The binder covers a patch of a bacterial acylphosphatase where a helix runs alongside an exposed β-strand. The strand offers backbone hydrogen bonds, and the patch mixes hydrophobic side chains with charged and polar ones. Every structure and every effect on binding described here comes from a computer model, with nothing measured.

Target sequence: MEKVLYKIVVKGKVQGVWFRKYTFNEATRLGIKGFVKNEINNTVYIEAEGTLTTLNEFVKWLHKGSPLSKVSLVTFEMDKLKYYKNFEIYS

Starting minibinder, 82 residues: GEEEEEEEELISFLVMLARMMERALLEALGVDEDQADIRAVIEIDAQGNAKITVTVTTPGGERLTLKVRIRNLRRAVRALRQ

Predicted complex (target, then binder):
């Protein structure tokens, strides 16, 4: 029942494939708060807050990603909450 | 399906293992969780290989890092369930 923060990096063909939009939809479905953004190094960066159960389900989904994506690596670490109120797409 | 449920179990197993590694390093350094800076990074690739890196740093600046690599994560988890 306790919530944690996952800081996540997604590598692969993950930019220009609507990845952030599908990530927003999945995070919203799971009740996850945080954000998703594209990075200059062609990765997608996510901060996600939720229970361990919901976050692990979210990480599982990230390996699938958006329909046109090809995810090669998901890296995450656990951290203290920042208490995000919403899930947002950053440019 | 069963493959999707298995993948969630794999991720949960990796998180549990990371927490066990954190505890081991805290014990080795003789500090409590509240006294240390703990970094635990989990990587999972498309082929089902995983790597866990845990670093614990004490207030005095002592640092230990433990790395565990798991190839064929699905087979490893199935073996542990038996």
């Amino acid at each position: 029942m306790e919530k944690v923060l996952y800081k996540i990096v997604v590598k692969g063909k993950v930019q220009g494939v609507w990845f952030r939009k599908y990530t927003f939809n999945e995070a919203t479905r799971l009740g996850i708060k945080g954000f998703v953004k594209n990075e200059i190094n062609n990765t997608v960066y996510i901060e996600a807050e939720g229970t361990l159960t919901t976050l692990n389900e979210f990480v599982k989904w990230l390996h699938k990603g958006s329909p046109l994506s090809k995810v090669s690596l998901v890296t995450f670490e656990m951290d203290k909450l920042k208490y995000y109120k919403n899930f947002e797409i950053y440019s | 399906g069963e493959e999707e449920e298995e993948e969630e179990e794999l991720i949960s197993f990796l998180v549990m293992l990371a927490r066990m590694m954190e505890r081991a390093l805290l014990e080795a350094l003789g500090v409590d969780e509240d006294q240390a800076d703990i970094r635990a990074v989990i990587e999972i690739d498309a082929q089902g290989n995983a790597k866990i890196t845990v670093t614990v740093t004490t207030p005095g600046g002592e640092r230990l890092t433990l790395k565990v690599r798991i190839r064929n994560l699905r087979r490893a988890v199935r073996a542990l369930r038996q």

At the start, the binder's first strand and the following loop pair with the target's strand: Ile42, Ile44 and Ala46 make backbone hydrogen bonds with the target's Phe76, Val74 and Ser72, respectively. The binder's first helix lies against the target's Asn56, Glu57, Val59 and Lys60. All mutations are in the binder, and each mutant is built on and compared with the template, the best design so far.

## Mutant 1

Glu8Met + Ile11Thr + Ile44Lys comes out level with the starting design in the prediction. Met8 removes a negative charge beside the target's Glu57 but only grazes its Lys60. Thr11 keeps the target's Asn56 and Val59 while trading Lys60 for Phe76. Lys44 preserves the hydrogen bonds from the binder's backbone to His63 and Val74. Small gains and losses may cancel, and the template stays.

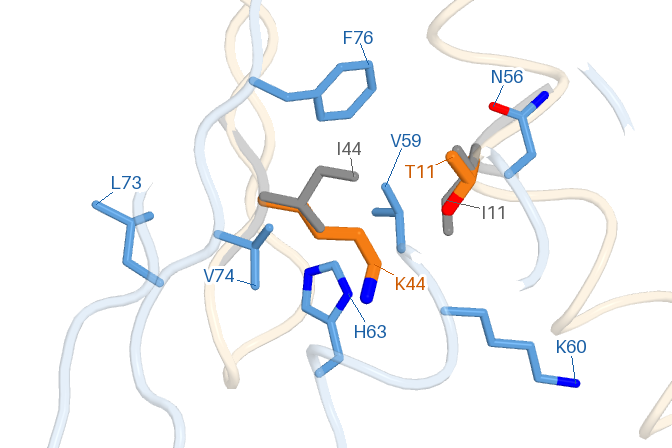
Ile44Lys and Ile11Thr near the target's Asn56, Val59, His63 and Phe76, with old side chains gray, new ones orange and target residues blue. These views use one predicted model apiece and draw its polar contacts as dashes; the text counts only contacts that most of the models share.

## Mutant 2

With Glu8Gln + Ser12Ala + Glu22Gln, the prediction is again about even. Gln8 sheds the charge next to the target's Glu57 and hydrogen-bonds to the backbone of its Thr53. Ala12, lacking a hydroxyl, gives up serine's hydrogen bond to the target's Asn56, and Gln22 makes no lasting contact. This looks like an even exchange of polar interactions, and none of the mutations is kept.

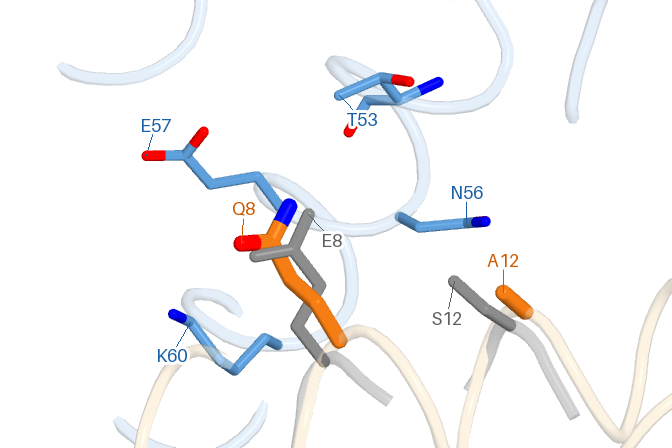
Glu8Gln and Ser12Ala with the target's Thr53, Asn56, Glu57 and Lys60.

## Mutant 3

Ala40Glu + Asp45Gln comes out behind in the prediction. Both original residues only brush the target, whereas Glu40 rests on the target's Met78 and pairs with its backbone, and Gln45 reaches its Leu73. The added contacts do not explain the loss. One possibility is that a carboxylate is poorly placed against hydrophobic Met78 and near acidic Glu77.

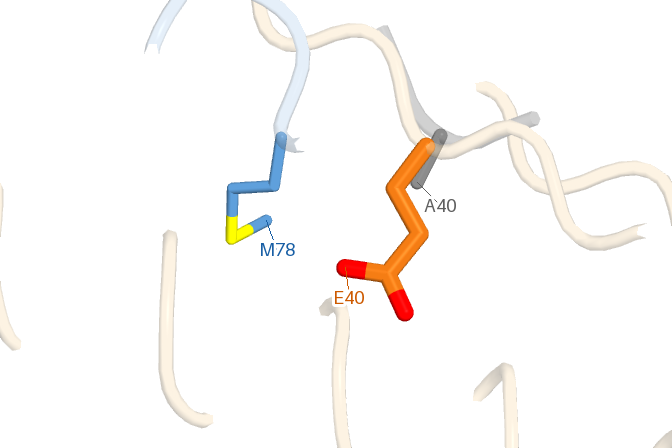
Ala40Glu beside the target's Met78.

## Mutant 4

Ala40Met + Ile42Val finishes level with the template in the prediction. Met40 lays a nonpolar side chain against the target's Met78 and forms a backbone hydrogen bond with it. Val42 is shorter than isoleucine but also β-branched, which suits a strand, and keeps both the backbone bond and the contact with the target's Phe76. The template is unchanged.

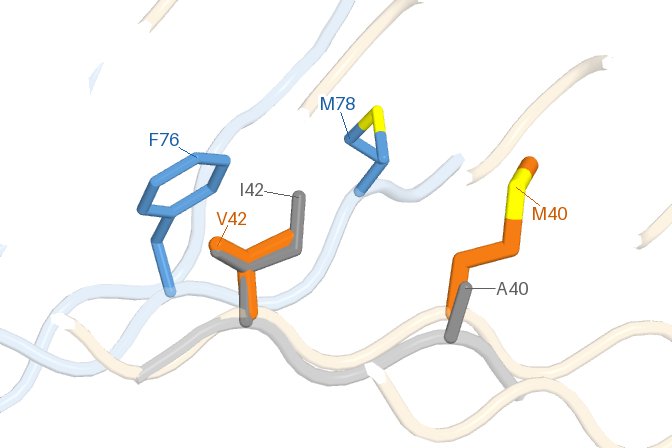
Ile42Val and Ala40Met against the target's Phe76 and Met78.

## Mutant 5

The prediction hardly moves for Arg19Tyr + Ala46Ser. Arg19 only skims the target's Leu52 and Met78, while the tyrosine ring settles onto Met78, a reasonable partner for an aromatic group. Ser46 meets the target's Ser72 just as alanine does. The added ring contact brings no clear gain in this pairing, so the starting design remains the template.

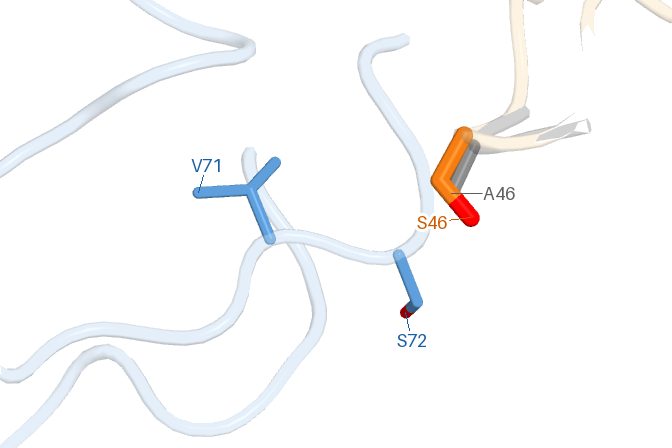
Ala46Ser next to the target's Val71 and Ser72.

## Mutant 6

Ile11His + Glu43Met + Ile44Met comes out far behind in the prediction. His11 hydrogen-bonds to the target's Tyr6 and Asn56 and touches Phe76, but leaves Lys60. Met43 adds the target's Leu73 to the existing Thr75 contact, while at Met44 the binder's backbone loses its hydrogen bond to His63. That loss may contribute, as may fitting a bulky polar ring against the target's hydrophobic Val59 and Phe76.

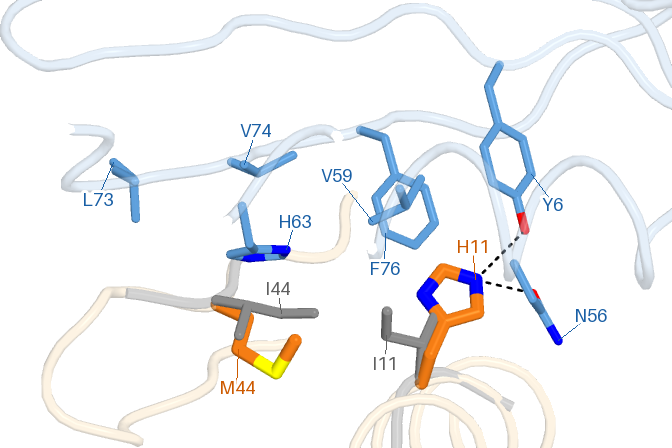
Ile11His and Ile44Met among the target's Tyr6, Asn56, Val59, His63 and Phe76.

## Mutant 7

Glu43Val + Ile44Met falls behind the template in the prediction. Like Met43, Val43 touches the target's Leu73 as well as Thr75. Met44 still rests against the target's His63 and pairs with Val74, but the hydrogen bond to His63 is again missing. Lys44 keeps that bond in a level mutant, which suggests that it matters, although both Met44 mutants also remove Glu43.

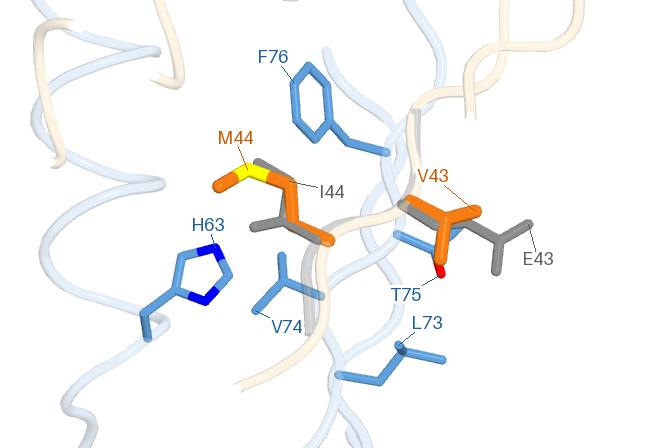
Ile44Met and Glu43Val along the target's His63 and Leu73 to Phe76.

## Mutant 8

Glu7Phe + Arg19Tyr + Ile42Val comes out ahead in the prediction. Glu7 touches only the target's Lys60, whereas Phe7 spans Lys60 and His63, offering a flat face to the lysine's carbon chain and the histidine ring. Tyr19 rests on the target's Met78, and Val42 holds on to Phe76. Elsewhere, the binder's Glu8 gains a salt bridge with Lys60 and its Ala40 a backbone bond with Met78, while its Val15 loses contact with Met78.

Tyr19 and Val42 have each appeared in level mutants, so Phe7 is a plausible driver, but it is not tested alone. All three mutations enter the template.

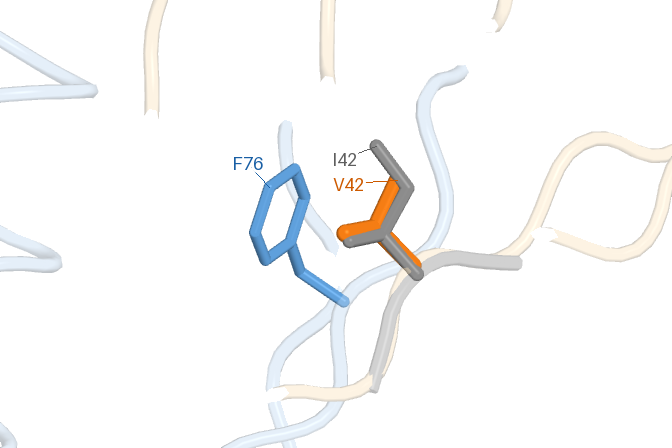
Ile42Val against the target's Phe76.

## Mutant 9

In the prediction, Glu8Asp + Val41Glu + Val42Ala lands far behind the new template. The model cannot place this binder reliably, so only the old contacts offer clues. The shorter Asp8 might miss the salt bridge to the target's Lys60, Glu41 would put a negative charge where valine touches the target's Glu77, and Ala42 has little side chain to offer Phe76.

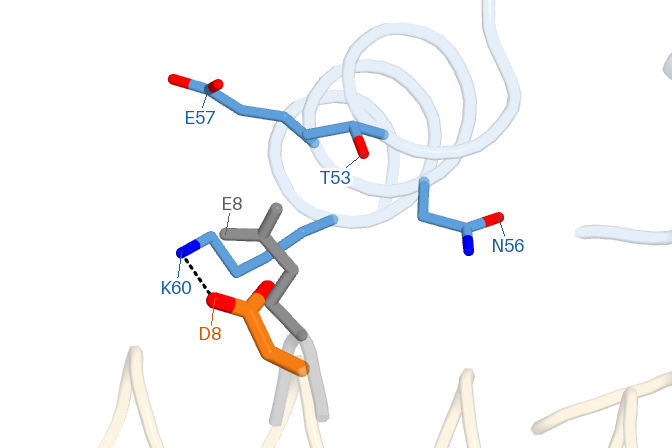
Glu8Asp with the target's Thr53, Asn56, Glu57 and Lys60.

## Mutant 10

Ile11Leu + Ala18Asp also comes out far behind in the prediction. Leu11 meets the same target residues as isoleucine: Asn56, Val59 and Lys60. Asp18 presses a charge against the target's Met78, which alanine scarcely reaches, and the binder's Ala40 loses its backbone bond to that residue. The binder's Glu4 gains a backbone hydrogen bond to Lys60. A carboxylate on the methionine is the likelier problem, though leucine's different shape cannot be excluded.

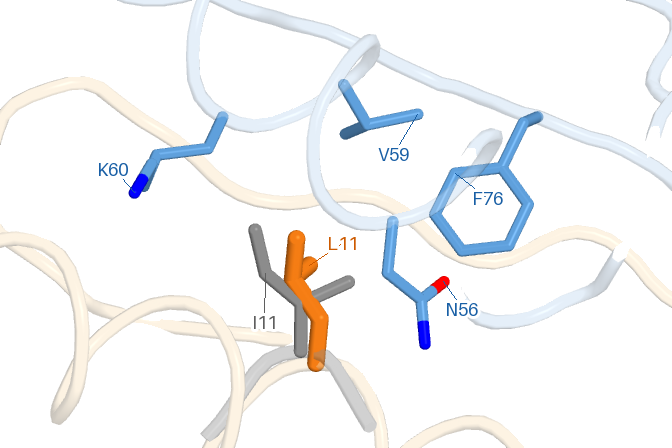
Ile11Leu among the target's Asn56, Val59, Lys60 and Phe76.

## Mutant 11

Glu8Leu + Ala40Met moves ahead of the template in the prediction. Leu8 gives up the salt bridge with the target's Lys60, but it also removes the like charge beside Glu57 and lies against both Asn56 and Glu57. Met40 adds side-chain contact with the target's Met78 to the existing backbone bond, and the binder's Tyr19 now reaches Leu52.

Better nonpolar coverage may explain the gain. Still, Met40 and uncharged residues at position 8 have appeared in level mutants, so the benefit may depend on the combination. Both mutations are carried forward.

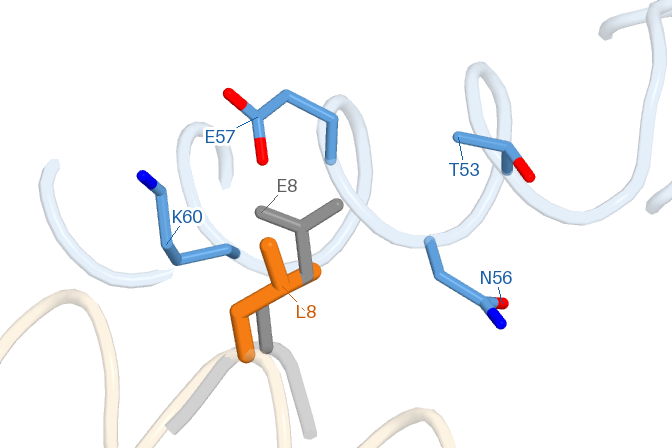
Glu8Leu beside the target's Thr53, Asn56, Glu57 and Lys60.

## Mutant 12

Tyr19Phe + Val42Lys + Ala46Ser trails far behind in the prediction. Phe19 keeps the target's Met78 but loses Leu52, and Ser46 retains the backbone bond to Ser72 with less contact otherwise. Lys42 still pairs with the target's Phe76, but brings a long, charged side chain to a hydrophobic spot. The binder's Met40 loses both its backbone bond and its contact with Met78, suggesting that this end of the strand pairing is disturbed.

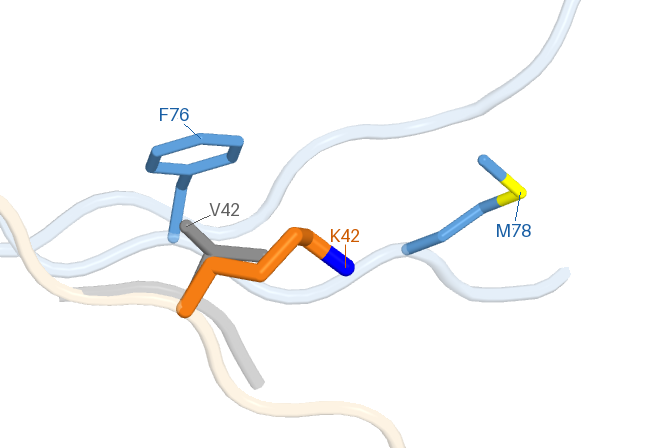
Val42Lys near the target's Phe76 and Met78.

## Mutant 13

Glu22Lys + Ala46Ser comes out level in the prediction and is not kept. Binder position 22 has no stable contact with either charge, and Ser46 reproduces alanine's interactions with the target's Ser72. Serine thus appears tolerated, which points to Phe19 or Lys42 as the trouble in the previous mutant.

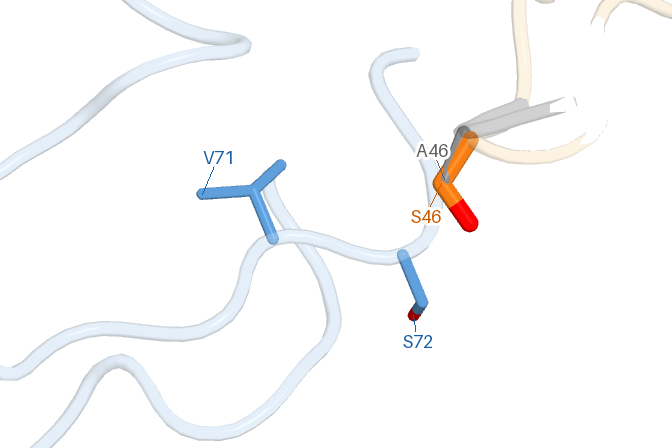
Ala46Ser by the target's Val71 and Ser72.

## Mutant 14

The prediction puts Phe7Asn + Met40Phe + Val41Arg far behind. The small, polar Asn7 loses the target's His63 and hardly reaches Lys60. Phe40 touches the target's Met78 but lacks the backbone bond. Arg41 contacts the target's Thr75 and forms a salt bridge with Glu77, while the binder's Arg39 loses its own bridge to that glutamate. The ion pair is merely exchanged, apparently leaving little to offset the other losses.

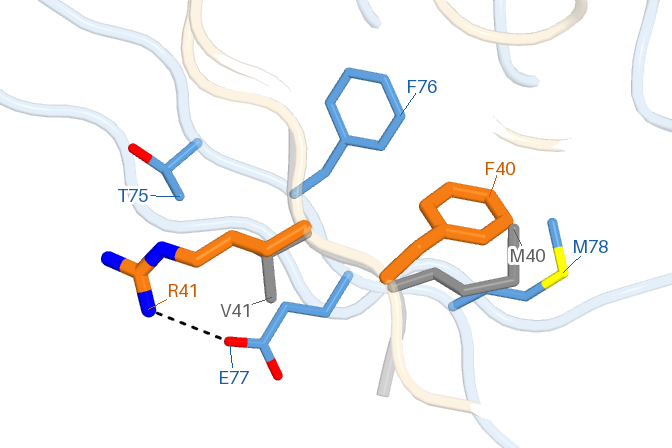
Val41Arg and Met40Phe along the target's Thr75, Phe76, Glu77 and Met78.

## Mutant 15

Phe7His + Leu8Lys comes out behind in the prediction. His7 keeps the target's Lys60 but loses His63. Lys8 trades the target's Asn56 for Lys60 and touches Glu57 without forming a salt bridge. Both replacements are more polar, and the result is consistent with this stretch of target helix preferring hydrophobic cover.

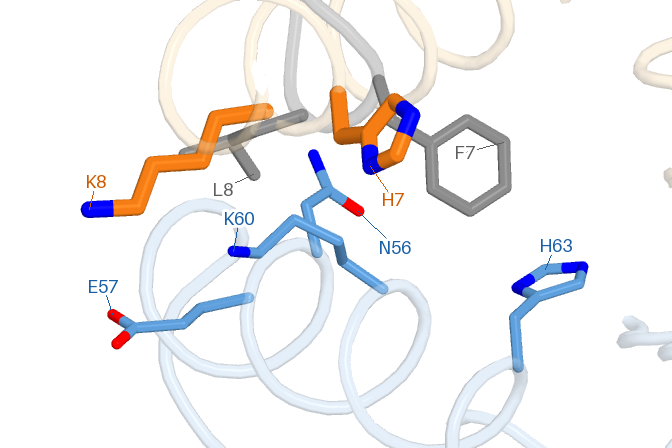
Leu8Lys and Phe7His facing the target's Asn56, Glu57, Lys60 and His63.

## Mutant 16

Asp45Ser + Ala46Ser draws level in the prediction. Ser45, like the aspartate, has only glancing contact with the target's Ser72 and Leu73. The Ser46 hydroxyl adds a hydrogen bond to the backbone of Ser72, perhaps worth little at an edge where water can do the same job. The template stands.

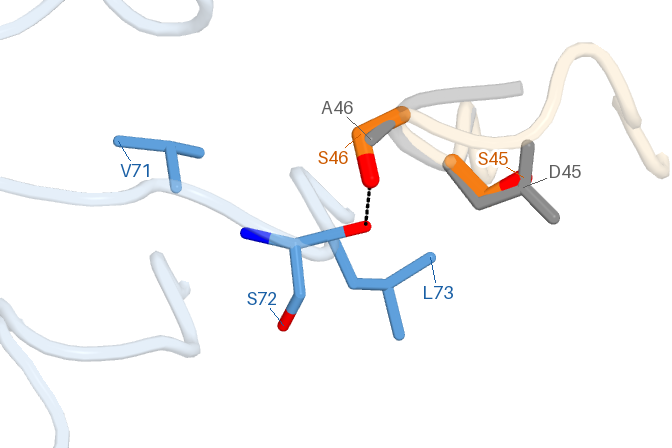
Ala46Ser and Asp45Ser beside the target's Val71, Ser72 and Leu73.

## Mutant 17

For Asp45Ser + Thr58Asp, the predicted outcome is essentially unchanged. Ser45 again only brushes the target's Ser72 and Leu73. Position 58, on the binder's second strand, has no consistent target contact as threonine or aspartate. Both sites seem peripheral, and neither mutation is retained.

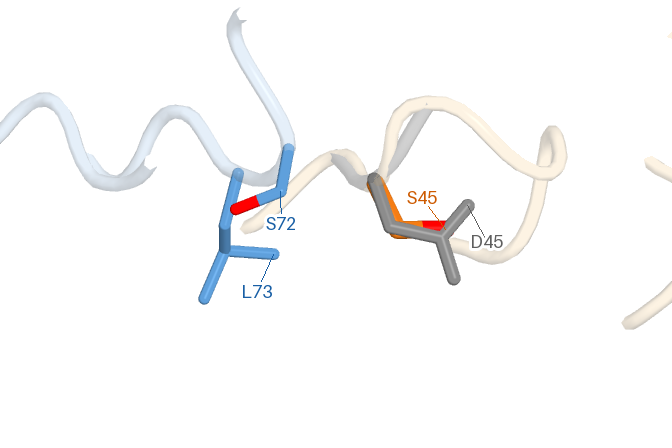
Asp45Ser near the target's Ser72 and Leu73.

## Mutant 18

Ser12Gly + Met40Tyr ends up behind in the prediction. Ser12 only grazes the target's Asn56 in this template, as does Gly12, but glycine tends to destabilize a helix. Tyr40 keeps the backbone bond and contact with the target's Met78, yet the binder's Tyr19 loses Leu52. The larger ring may crowd this corner, though the two effects cannot be separated.

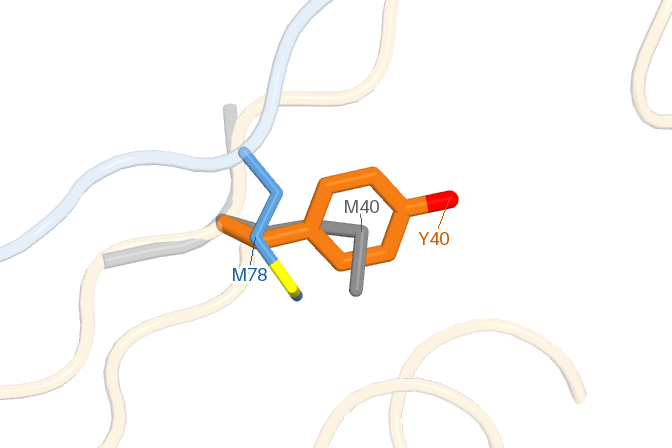
Met40Tyr against the target's Met78.

## What this target wants from a binder

The best design is mutant 11, which carries Glu7Phe + Glu8Leu + Arg19Tyr + Ala40Met + Ile42Val. It comes out far ahead of the start in the prediction, with a confidently modelled interface.

Final sequence: GEEEEEFLELISFLVMLAYMMERALLEALGVDEDQADIRMVVEIDAQGNAKITVTVTTPGGERLTLKVRIRNLRRAVRALRQ

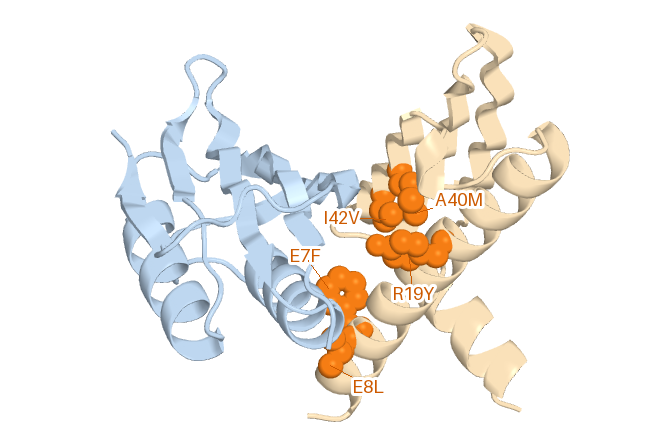
The whole final complex, with the target pale blue, the binder pale orange and side chains that differ from the start as orange spheres.

The predictions favor an intact strand pairing, with binder positions 40, 42, 44 and 46 bonded to the backbones of the target's Met78, Phe76, Val74 and Ser72. The side chains that suit it are a flexible methionine at 40, valine or isoleucine at 42, isoleucine at 44 with its backbone bond to His63 preserved, and a small residue at 46.

On the binder's helix, they favor hydrophobic and aromatic cover: Phe7 over the target's Lys60 and His63, Leu8 on Asn56 and Glu57, Ile11 on Val59, Val15 on Phe76, and Tyr19 across Leu52 and Met78. Salt bridges sit at the margins, from the binder's Glu4 to Lys64 and from its Arg39 to Glu77. Binder positions 22 and 58 appear tolerant, as do serines at 45 and 46.

The features to avoid are inferred from combined mutations, so each is a suspect with no isolated test. Mutants come out behind in the prediction when they carry acids against the target's Met78 or Glu77, polar replacements for Phe7, histidine at 11, glycine at 12, aromatic rings at 40, lysine or alanine at 42, or methionine at 44. Extra contacts alone do not reliably help, and the predictions favor those that match the local chemistry while leaving the strand pairing undisturbed.